The target is a GerMN domain-containing protein from Treponema saccharophilum.

Target sequence: MVLKMLDVRKIAGAFFAASLALALSGCSGGSEYTMLFPEIGVGDKKEIIRKEKRRLPKEPSQGVIAMFVEELVLGPQTPRLRPLFSRGTHVEFCFMGGNDLYVDISRDALFELSDAVDIQGGISLFEENIRKNFKNIENIVLFIDGRVVNE

Starting binder: QESEKERERRALRALVRLFRAFKRRVAEELGLSDEDAKHLTDKLFDELFENFDLETLAELFEQ

Structure prediction before any mutation:
Amino acid sequence: MVLKMLDVRKIAGAFFAASLALALSGCSGGSEYTMLFPEIGVGDKKEIIRKEKRRLPKEPSQGVIAMFVEELVLGPQTPRLRPLFSRGTHVEFCFMGGNDLYVDISRDALFELSDAVDIQGGISLFEENIRKNFKNIENIVLFIDGRVVNE
Amino acid sequence: QESEKERERRALRALVRLFRAFKRRVAEELGLSDEDAKHLTDKLFDELFENFDLETLAELFEQ
């Protein structure tokens, strides 16, 4: 009913023009972020969390938060660090609603291709990484394959 | 109280379905790659939330 009044075509058309214009006007330069990843080879001890500095574009076309989340999910560049989620995991969506961040990651995160991957630990570190680098985000709603996992 | 949480969960699932529908439509109409359609749809949803909260969006789209 109200959806019919908002005609998806008209909404999509208006947002296309605005979004495309913003994407084309990005600025040069970069900002440095600190990412947290677990260290490989800790044996039976508690997982040790290491810092990795990352320089990302200041105004990437997808937005800085979206790019940060994409890079975080892709995993570390530093040897001896391991990713938060199973290899092949990627971001399906990432957008803000007010001060809340909504992120969906692919079902690959549910596949245990390595015994070293701890999904609950990955979720906790995912949230910690975002809160460390983006202080304005109040709540993080994380989905895996479209289902909320961090209630 | 419990009904309110169930409404939120339904709203979140509706949000996911709507996102996927918009992304598919955007990719088809503009011939965009999956990545480009995804990023553009992210921006559309940023804009939607500037004007509506989650519960309002869920009510609009569940009809």
């Amino acid at each position: 009913m109200v959806l019919k009044m908002l005609d998806v075509r008209k909404i999509a058309g208006a947002f296309f023009a605005a979004s495309l214009a913003l994407a084309l006007s990005g600025c040069s330069g970069g900002s440095e972020y600190t990412m947290l990843f677990p260290e490989i080879g800790v044996g039976d001890k508690k997982e040790i969390i290491r810092k990795e500095k990352r320089r990302l574009p200041k105004e990437p076309s997808q937005g800085v938060i979206a790019m940060f989340v994409e890079e975080l999910v892709l995993g570390p560049q530093t040897p001896r660090l391991r990713p938060l989620f199973s290899r092949g995991t990627h971001v399906e969506f990432c957008f803000m609603g007010g001060n809340d961040l909504y992120v969906d990651i692919s079902r690959d995160a549910l596949f245990e291709l390595s015994d070293a991957v701890d999904i609950q630990g990955g979720i906790s570190l995912f949230e910690e990484n975002i809160r460390k680098n983006f202080k304005n985000i109040e709540n993080i709603v994380l989905f895996i394959d479209g289902r909320v996992v961090n209630e | 109280q419990e009904s309110e949480k169930e409404r939120e969960r339904r709203a979140l699932r509706a949000l996911v379905r709507l996102f996927r529908a918009f992304k598919r439509r955007v990719a088809e109409e503009l011939g965009l790659s999956d990545e480009d359609a995804k990023h553009l749809t992210d921006k559309l949803f940023d804009e939607l939330f500037e004007n509506f909260d989650l519960e309002t969006l869920a009510e609009l789209f569940e009809q």

Every structure and binding change here comes from a computational model assessing predicted interfaces, and none is measured.

## Arginines at 19 and 44

How do F19R and L44R alter the way the binder recognises the target? Predicted recognition worsens sharply. In the starting design, F19 on the binder's first helix rests against target F93 and F95, and L44 on its second helix meets target F15. The variant has no reliable pose to inspect. Placing charges against aromatic rings is plausibly costly, though either mutation could be responsible.

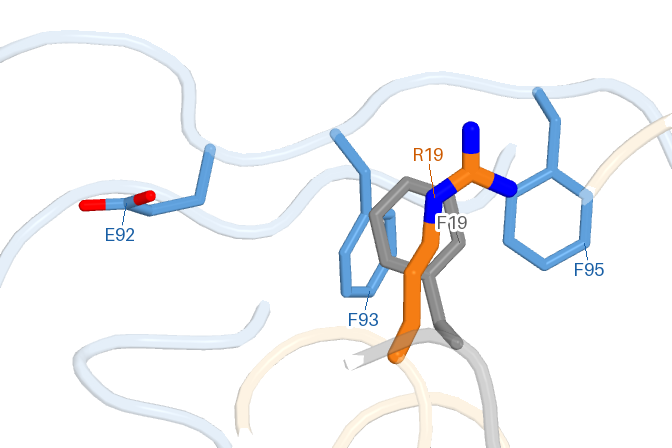
F19R is shown near target E92, F93 and F95, with the old side chain gray, the new one orange and target residues blue. Here and below, any dashes link polar atoms that lie close in one sampled model; a bond that most other predictions lack is treated as absent in the text.

## Positions 26 and 45

What effect do V26L and F45Y have on recognition? It is predicted to suffer badly, and the model cannot place the binder with confidence. Binder V26 has no regular target contact, while F45 lies against target F95. Tyrosine's hydroxyl may be unwelcome in that nonpolar spot, but leucine at 26 could also disturb the binder's own packing.

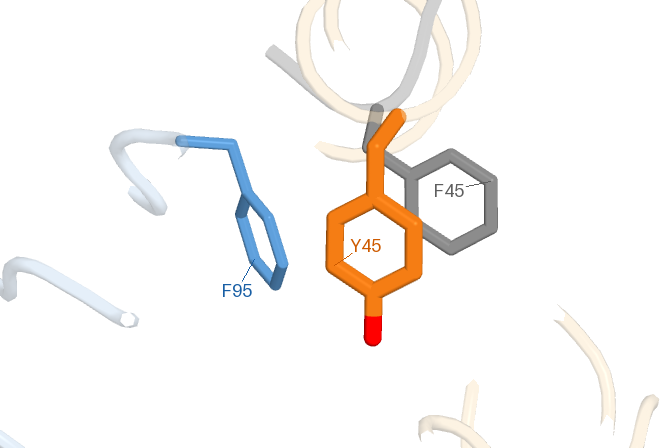
F45Y is shown beside target F95.

## Positions 26 and 46

In which direction do V26I and D46S shift affinity? Upward, the model predicts. Binder position 26 stays out of steady contact. At 46, serine keeps aspartate's hydrogen bond to the backbone of target M96 but gives up its packing on F95, and binder H39 stops packing on target E70. The gain may come from making the same bond without holding a charge beside a hydrophobic surface. Both mutations are carried forward.

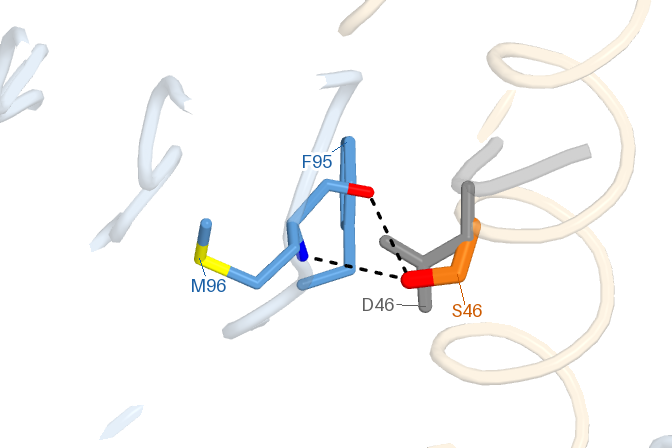
D46S is shown with target F95 and M96.

## Leucines and tryptophans

Is the variant with R25L, L40W, D42W and S46L a gain or a loss for binding? Seemingly a large loss, with no dependable predicted pose. In the best design so far, R25 touches target V8 and L40 has no steady partner. Binder D42 and S46 hydrogen-bond to the backbone of target C94 and M96. Bulky replacements probably break these bonds and crowd the strand, although no mutation is tested alone.

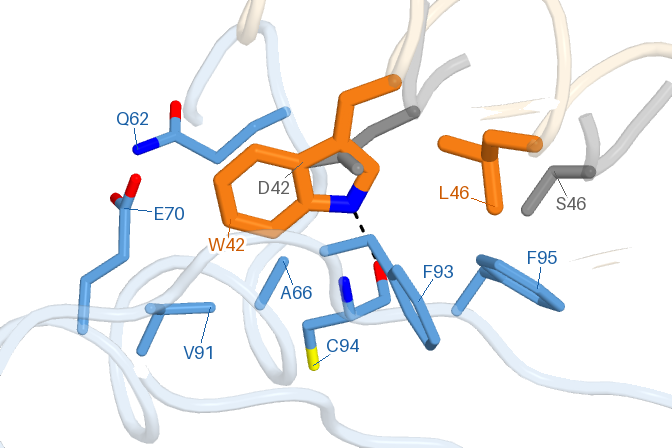
D42W and S46L are shown with target Q62, A66, E70, V91, F93, C94 and F95.

## Positions 11, 12, 22 and 42

How do A11L, L12R, F22M and D42N alter recognition? It is essentially unchanged in the prediction. Binder position 11 has no steady contact either way. R12 lies on target V141, F143 and V148 as leucine does, presumably using the nonpolar stem of its side chain. M22 only grazes target L3 and L6, where F22 packs on I11. Binder N42 loses contact with target F93 but preserves the backbone bond to C94. These mutations are not kept.

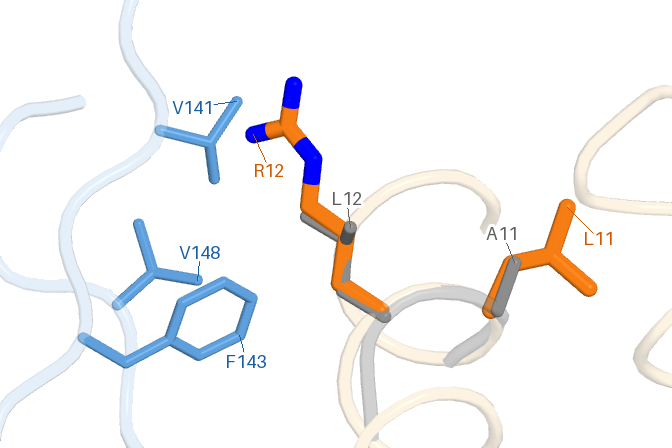
L12R and A11L are shown with target V141, F143 and V148, the old binder overlaid on the new pose.

## Positions 20, 23, 43 and 44

What do R20I, K23S, K43S and L44F do to recognition? The model expects it to suffer greatly and finds no trustworthy pose. The variant removes binder R20, which forms salt bridges with target D104 and D145. It also replaces K23, which brushes target E92; K43, which bonds to the backbone of target S61 and touches Q62; and L44, next to target F15. Stripping positive charges from an acidic surface is a likely cause, though not an isolated one.

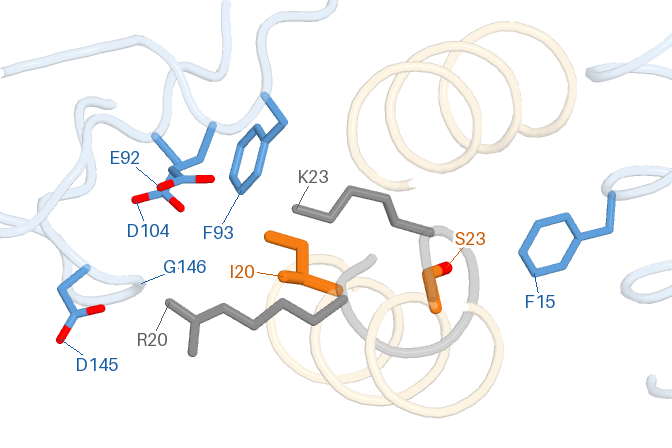
R20I and K23S are shown with target F15, E92, F93, D104, D145 and G146.

## Positions 25 and 42

Which way do R25E and D42N move affinity? Neither way, to judge by the prediction. Binder position 25 loses its contact with target V8, while H39 regains packing on target E70. Binder N42 again leaves target F93 but holds the backbone of C94. This suggests that position 42 can do without its charge if it keeps the hydrogen bond. The best design so far stands.

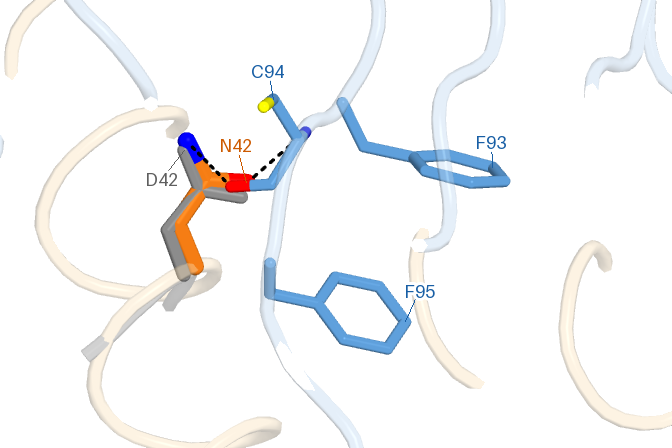
D42N is shown with target F93, C94 and F95.

## Positions 16, 44, 46 and 63

Do V16T, L44Y, S46I and Q63L add up to a gain or a loss? Apparently a heavy loss, and the modelled pose is too uncertain to read. Threonine brings a hydroxyl to where binder V16 nestles against target F93, F143 and G146. Isoleucine lacks the hydroxyl with which binder S46 can bond to target M96. Either could hurt, as could enlarging L44 beside target F15. Binder Q63 has no regular contact to lose.

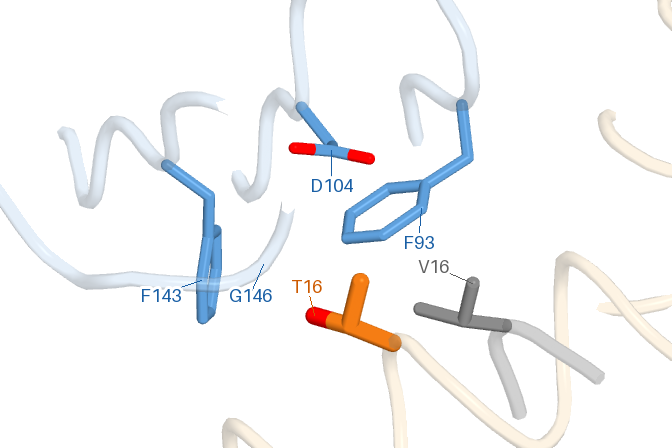
V16T is shown with target F93, D104, F143 and G146.

## Valine at 19, isoleucine at 48

How do F19V and L48I change recognition? It worsens in the model. Binder V19 still reaches target F93 and F95, and position 48 remains out of contact, but the pose shifts. Binder R20 gains packing on target E92 and D145, and K23 bonds to the backbone of E92. Meanwhile K38 and K43 lose their backbone bonds to target V91 and S61, and L44 leaves target F15. Valine may be too small to replace the ring, though L48I could contribute.

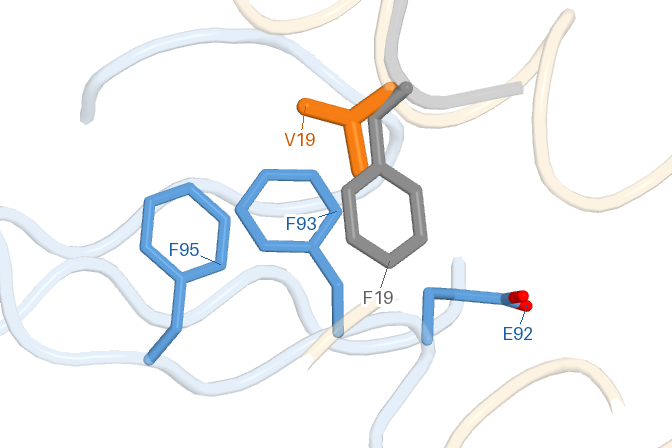
F19V is shown with target E92, F93 and F95.

## Position 26

What is the effect of I26V, which restores the starting residue? Predicted recognition looks essentially the same. Neither side chain steadily touches the target, and binder L44 slips away from target F15 at no evident cost. Because this variant differs from the start only by D46S, it points to that serine as the source of the earlier gain. The best design so far retains I26.

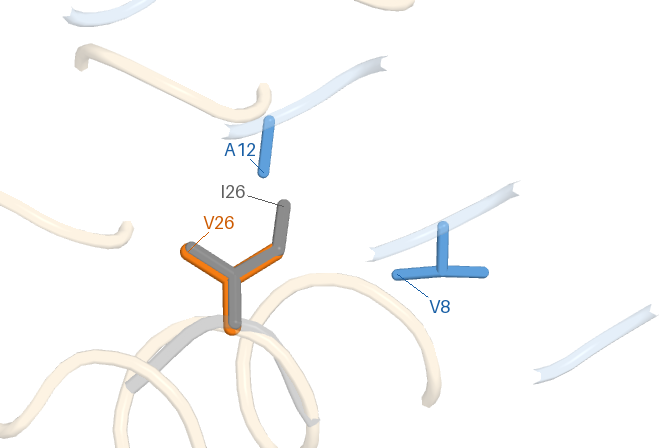
I26V is shown with target V8 and A12, the old binder overlaid on the new pose.

## Position 8

In which direction does E8R shift affinity? Predicted affinity rises. Binder E8, early in the first helix, has no steady partner, whereas R8 forms a salt bridge with target E151, taking over from binder R9. Since one bridge replaces another, the benefit may lie in better geometry or in removing a negative charge near the target's acidic C-terminus. E8R is carried forward.

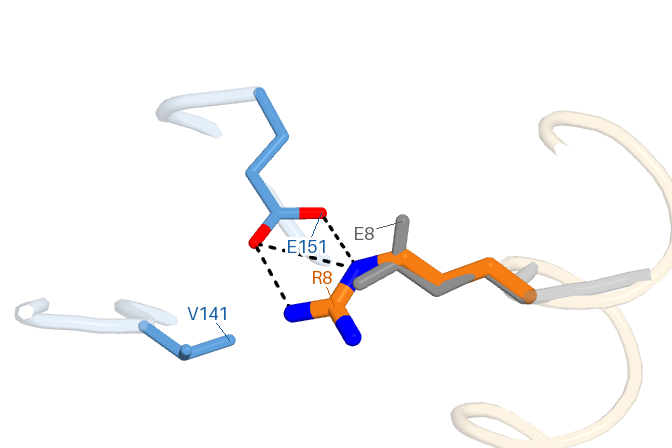
E8R is shown with target V141 and E151, the old binder overlaid on the new pose.

## Leucine at 19, phenylalanine at 48

Is the variant with F19L and L48F a gain or a loss? By prediction, a large loss. Binder L19 keeps contact with target F93 and F95, and position 48 still has no steady partner. Binder K23 and K38 gain salt bridges with target E92 and E70 respectively, while K38 loses its backbone bond to target V91. These contacts hardly explain so large a drop. Leucine may cover the rings less well, or F48 may strain the binder's fold.

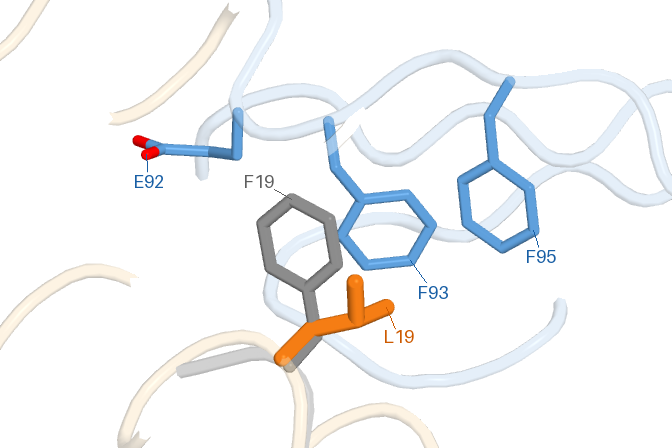
F19L is shown with target E92, F93 and F95.

## Positions 19, 22, 39 and 40

How do F19W, F22E, H39Y and L40E alter recognition? Modelled recognition improves. Binder W19 covers target F93 and F95 and extends to E92. Binder Y39 keeps histidine's contact with target Q62 and hydrogen bond to E70, and adds packing on E70. Position 22 has no steady contact before or after, and E40 gives up leucine's contacts with target A12 and F15.

The pose shifts, with binder D42 reaching target F95 and K38 trading its backbone bond to target V91 for a salt bridge with E92. Larger aromatic rings may fill the interface better, but the credit cannot be divided. All four mutations are carried forward.

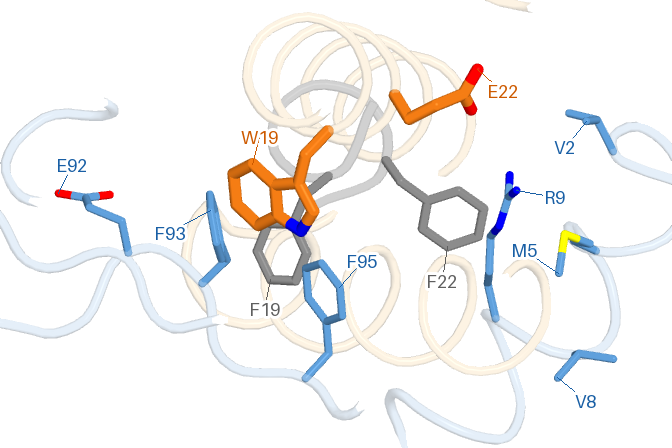
F19W and F22E are shown with target V2, M5, V8, R9, E92, F93 and F95.

## Positions 35, 38, 40 and 43

What effect do E35Q, K38R, E40M and K43H have on recognition? Very little is predicted, although the pose moves. Binder R38 still packs on target E92 but replaces lysine's salt bridge with a bond to its backbone. Binder M40 picks up target I11, A12 and F15, and Y39 gains a hydrogen bond to target Q62. Positions 35 and 43 stay clear of the target. The added contacts bring no net benefit, and the variant is set aside.

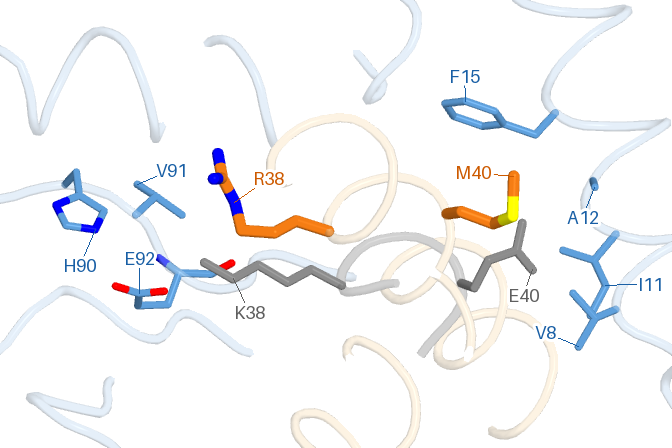
E40M and K38R are shown with target V8, I11, A12, F15, H90, V91 and E92.

## Positions 39 and 40

Which way do Y39R and E40F shift affinity? It is expected to stay about level. Binder R39 keeps target Q62 but exchanges E70 for a hydrogen bond to S61. Binder F40 settles on target I11, A12 and F15, and L18 gains contact with target L3. Gains and losses may cancel, or the target's N-terminal stretch may simply offer little. Neither mutation is kept.

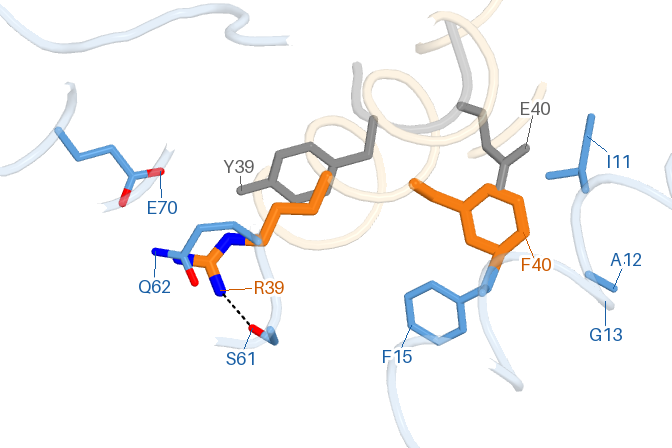
Y39R and E40F are shown with target I11, A12, G13, F15, S61, Q62 and E70.

## Position 30

Is L30W a gain or a loss for binding? Seemingly neither, in the model. This position in the binder's first helix has no steady target contact with either side chain. Elsewhere, binder R8 adds packing on target E151, and Y39 moves from target E70 to S61, which suggests that this edge of the interface is adaptable. The mutation is not retained.

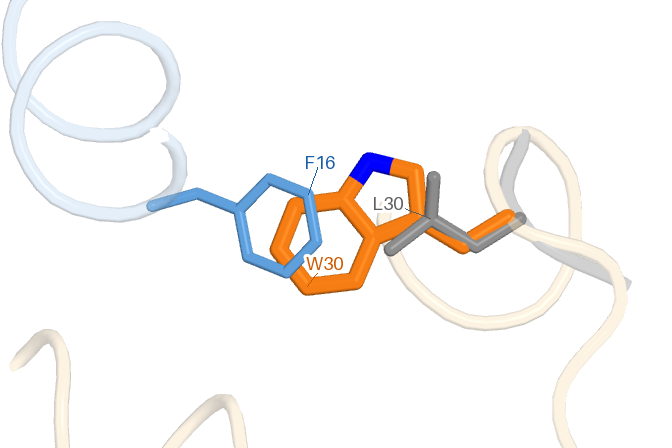
L30W is shown with target F16, the old binder overlaid on the new pose.

## What the target wants

The best design overall carries E8R, F19W, F22E, V26I, H39Y, L40E and D46S. Its interface is modelled with confidence, and it is predicted to bind far better than the start.

Final binder: QESEKERRRRALRALVRLWRAEKRRIAEELGLSDEDAKYETDKLFSELFENFDLETLAELFEQ

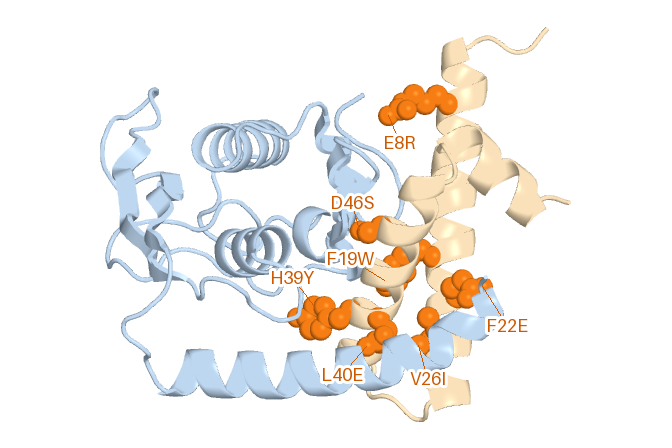
The final complex is shown with the target pale blue, the binder pale orange and side chains that differ from the start as orange spheres.

The predictions favor a nonpolar face over the target's aromatic strands. Binder L12, L15, V16, W19, F45 and F49 cover the patch formed by target F93, F95, Y102 and F143, along with nearby V141 and V148. Position 19 appears to want a large aromatic ring, since every variant with arginine, valine or leucine there fares worse, though always alongside another mutation.

Beside that face, the predictions favor compact polar side chains that bond to the target's backbone: aspartate or asparagine at binder position 42 for C94, and serine at 46 for M96. Positive charges suit the acidic rim, with binder R8 meeting target E151, R20 meeting D104 and D145, and K38 meeting E92. Binder Y39 fits against target Q62 and E70, though that site seems tolerant.

The model's results argue for avoiding bulky hydrophobic residues at binder positions 42 and 46, added hydroxyls at 16 and 45, larger residues at 44 and the loss of R20, although each warning rests on combined mutations. Extra hydrophobic contact with the target's N-terminal stretch brings no predicted gain.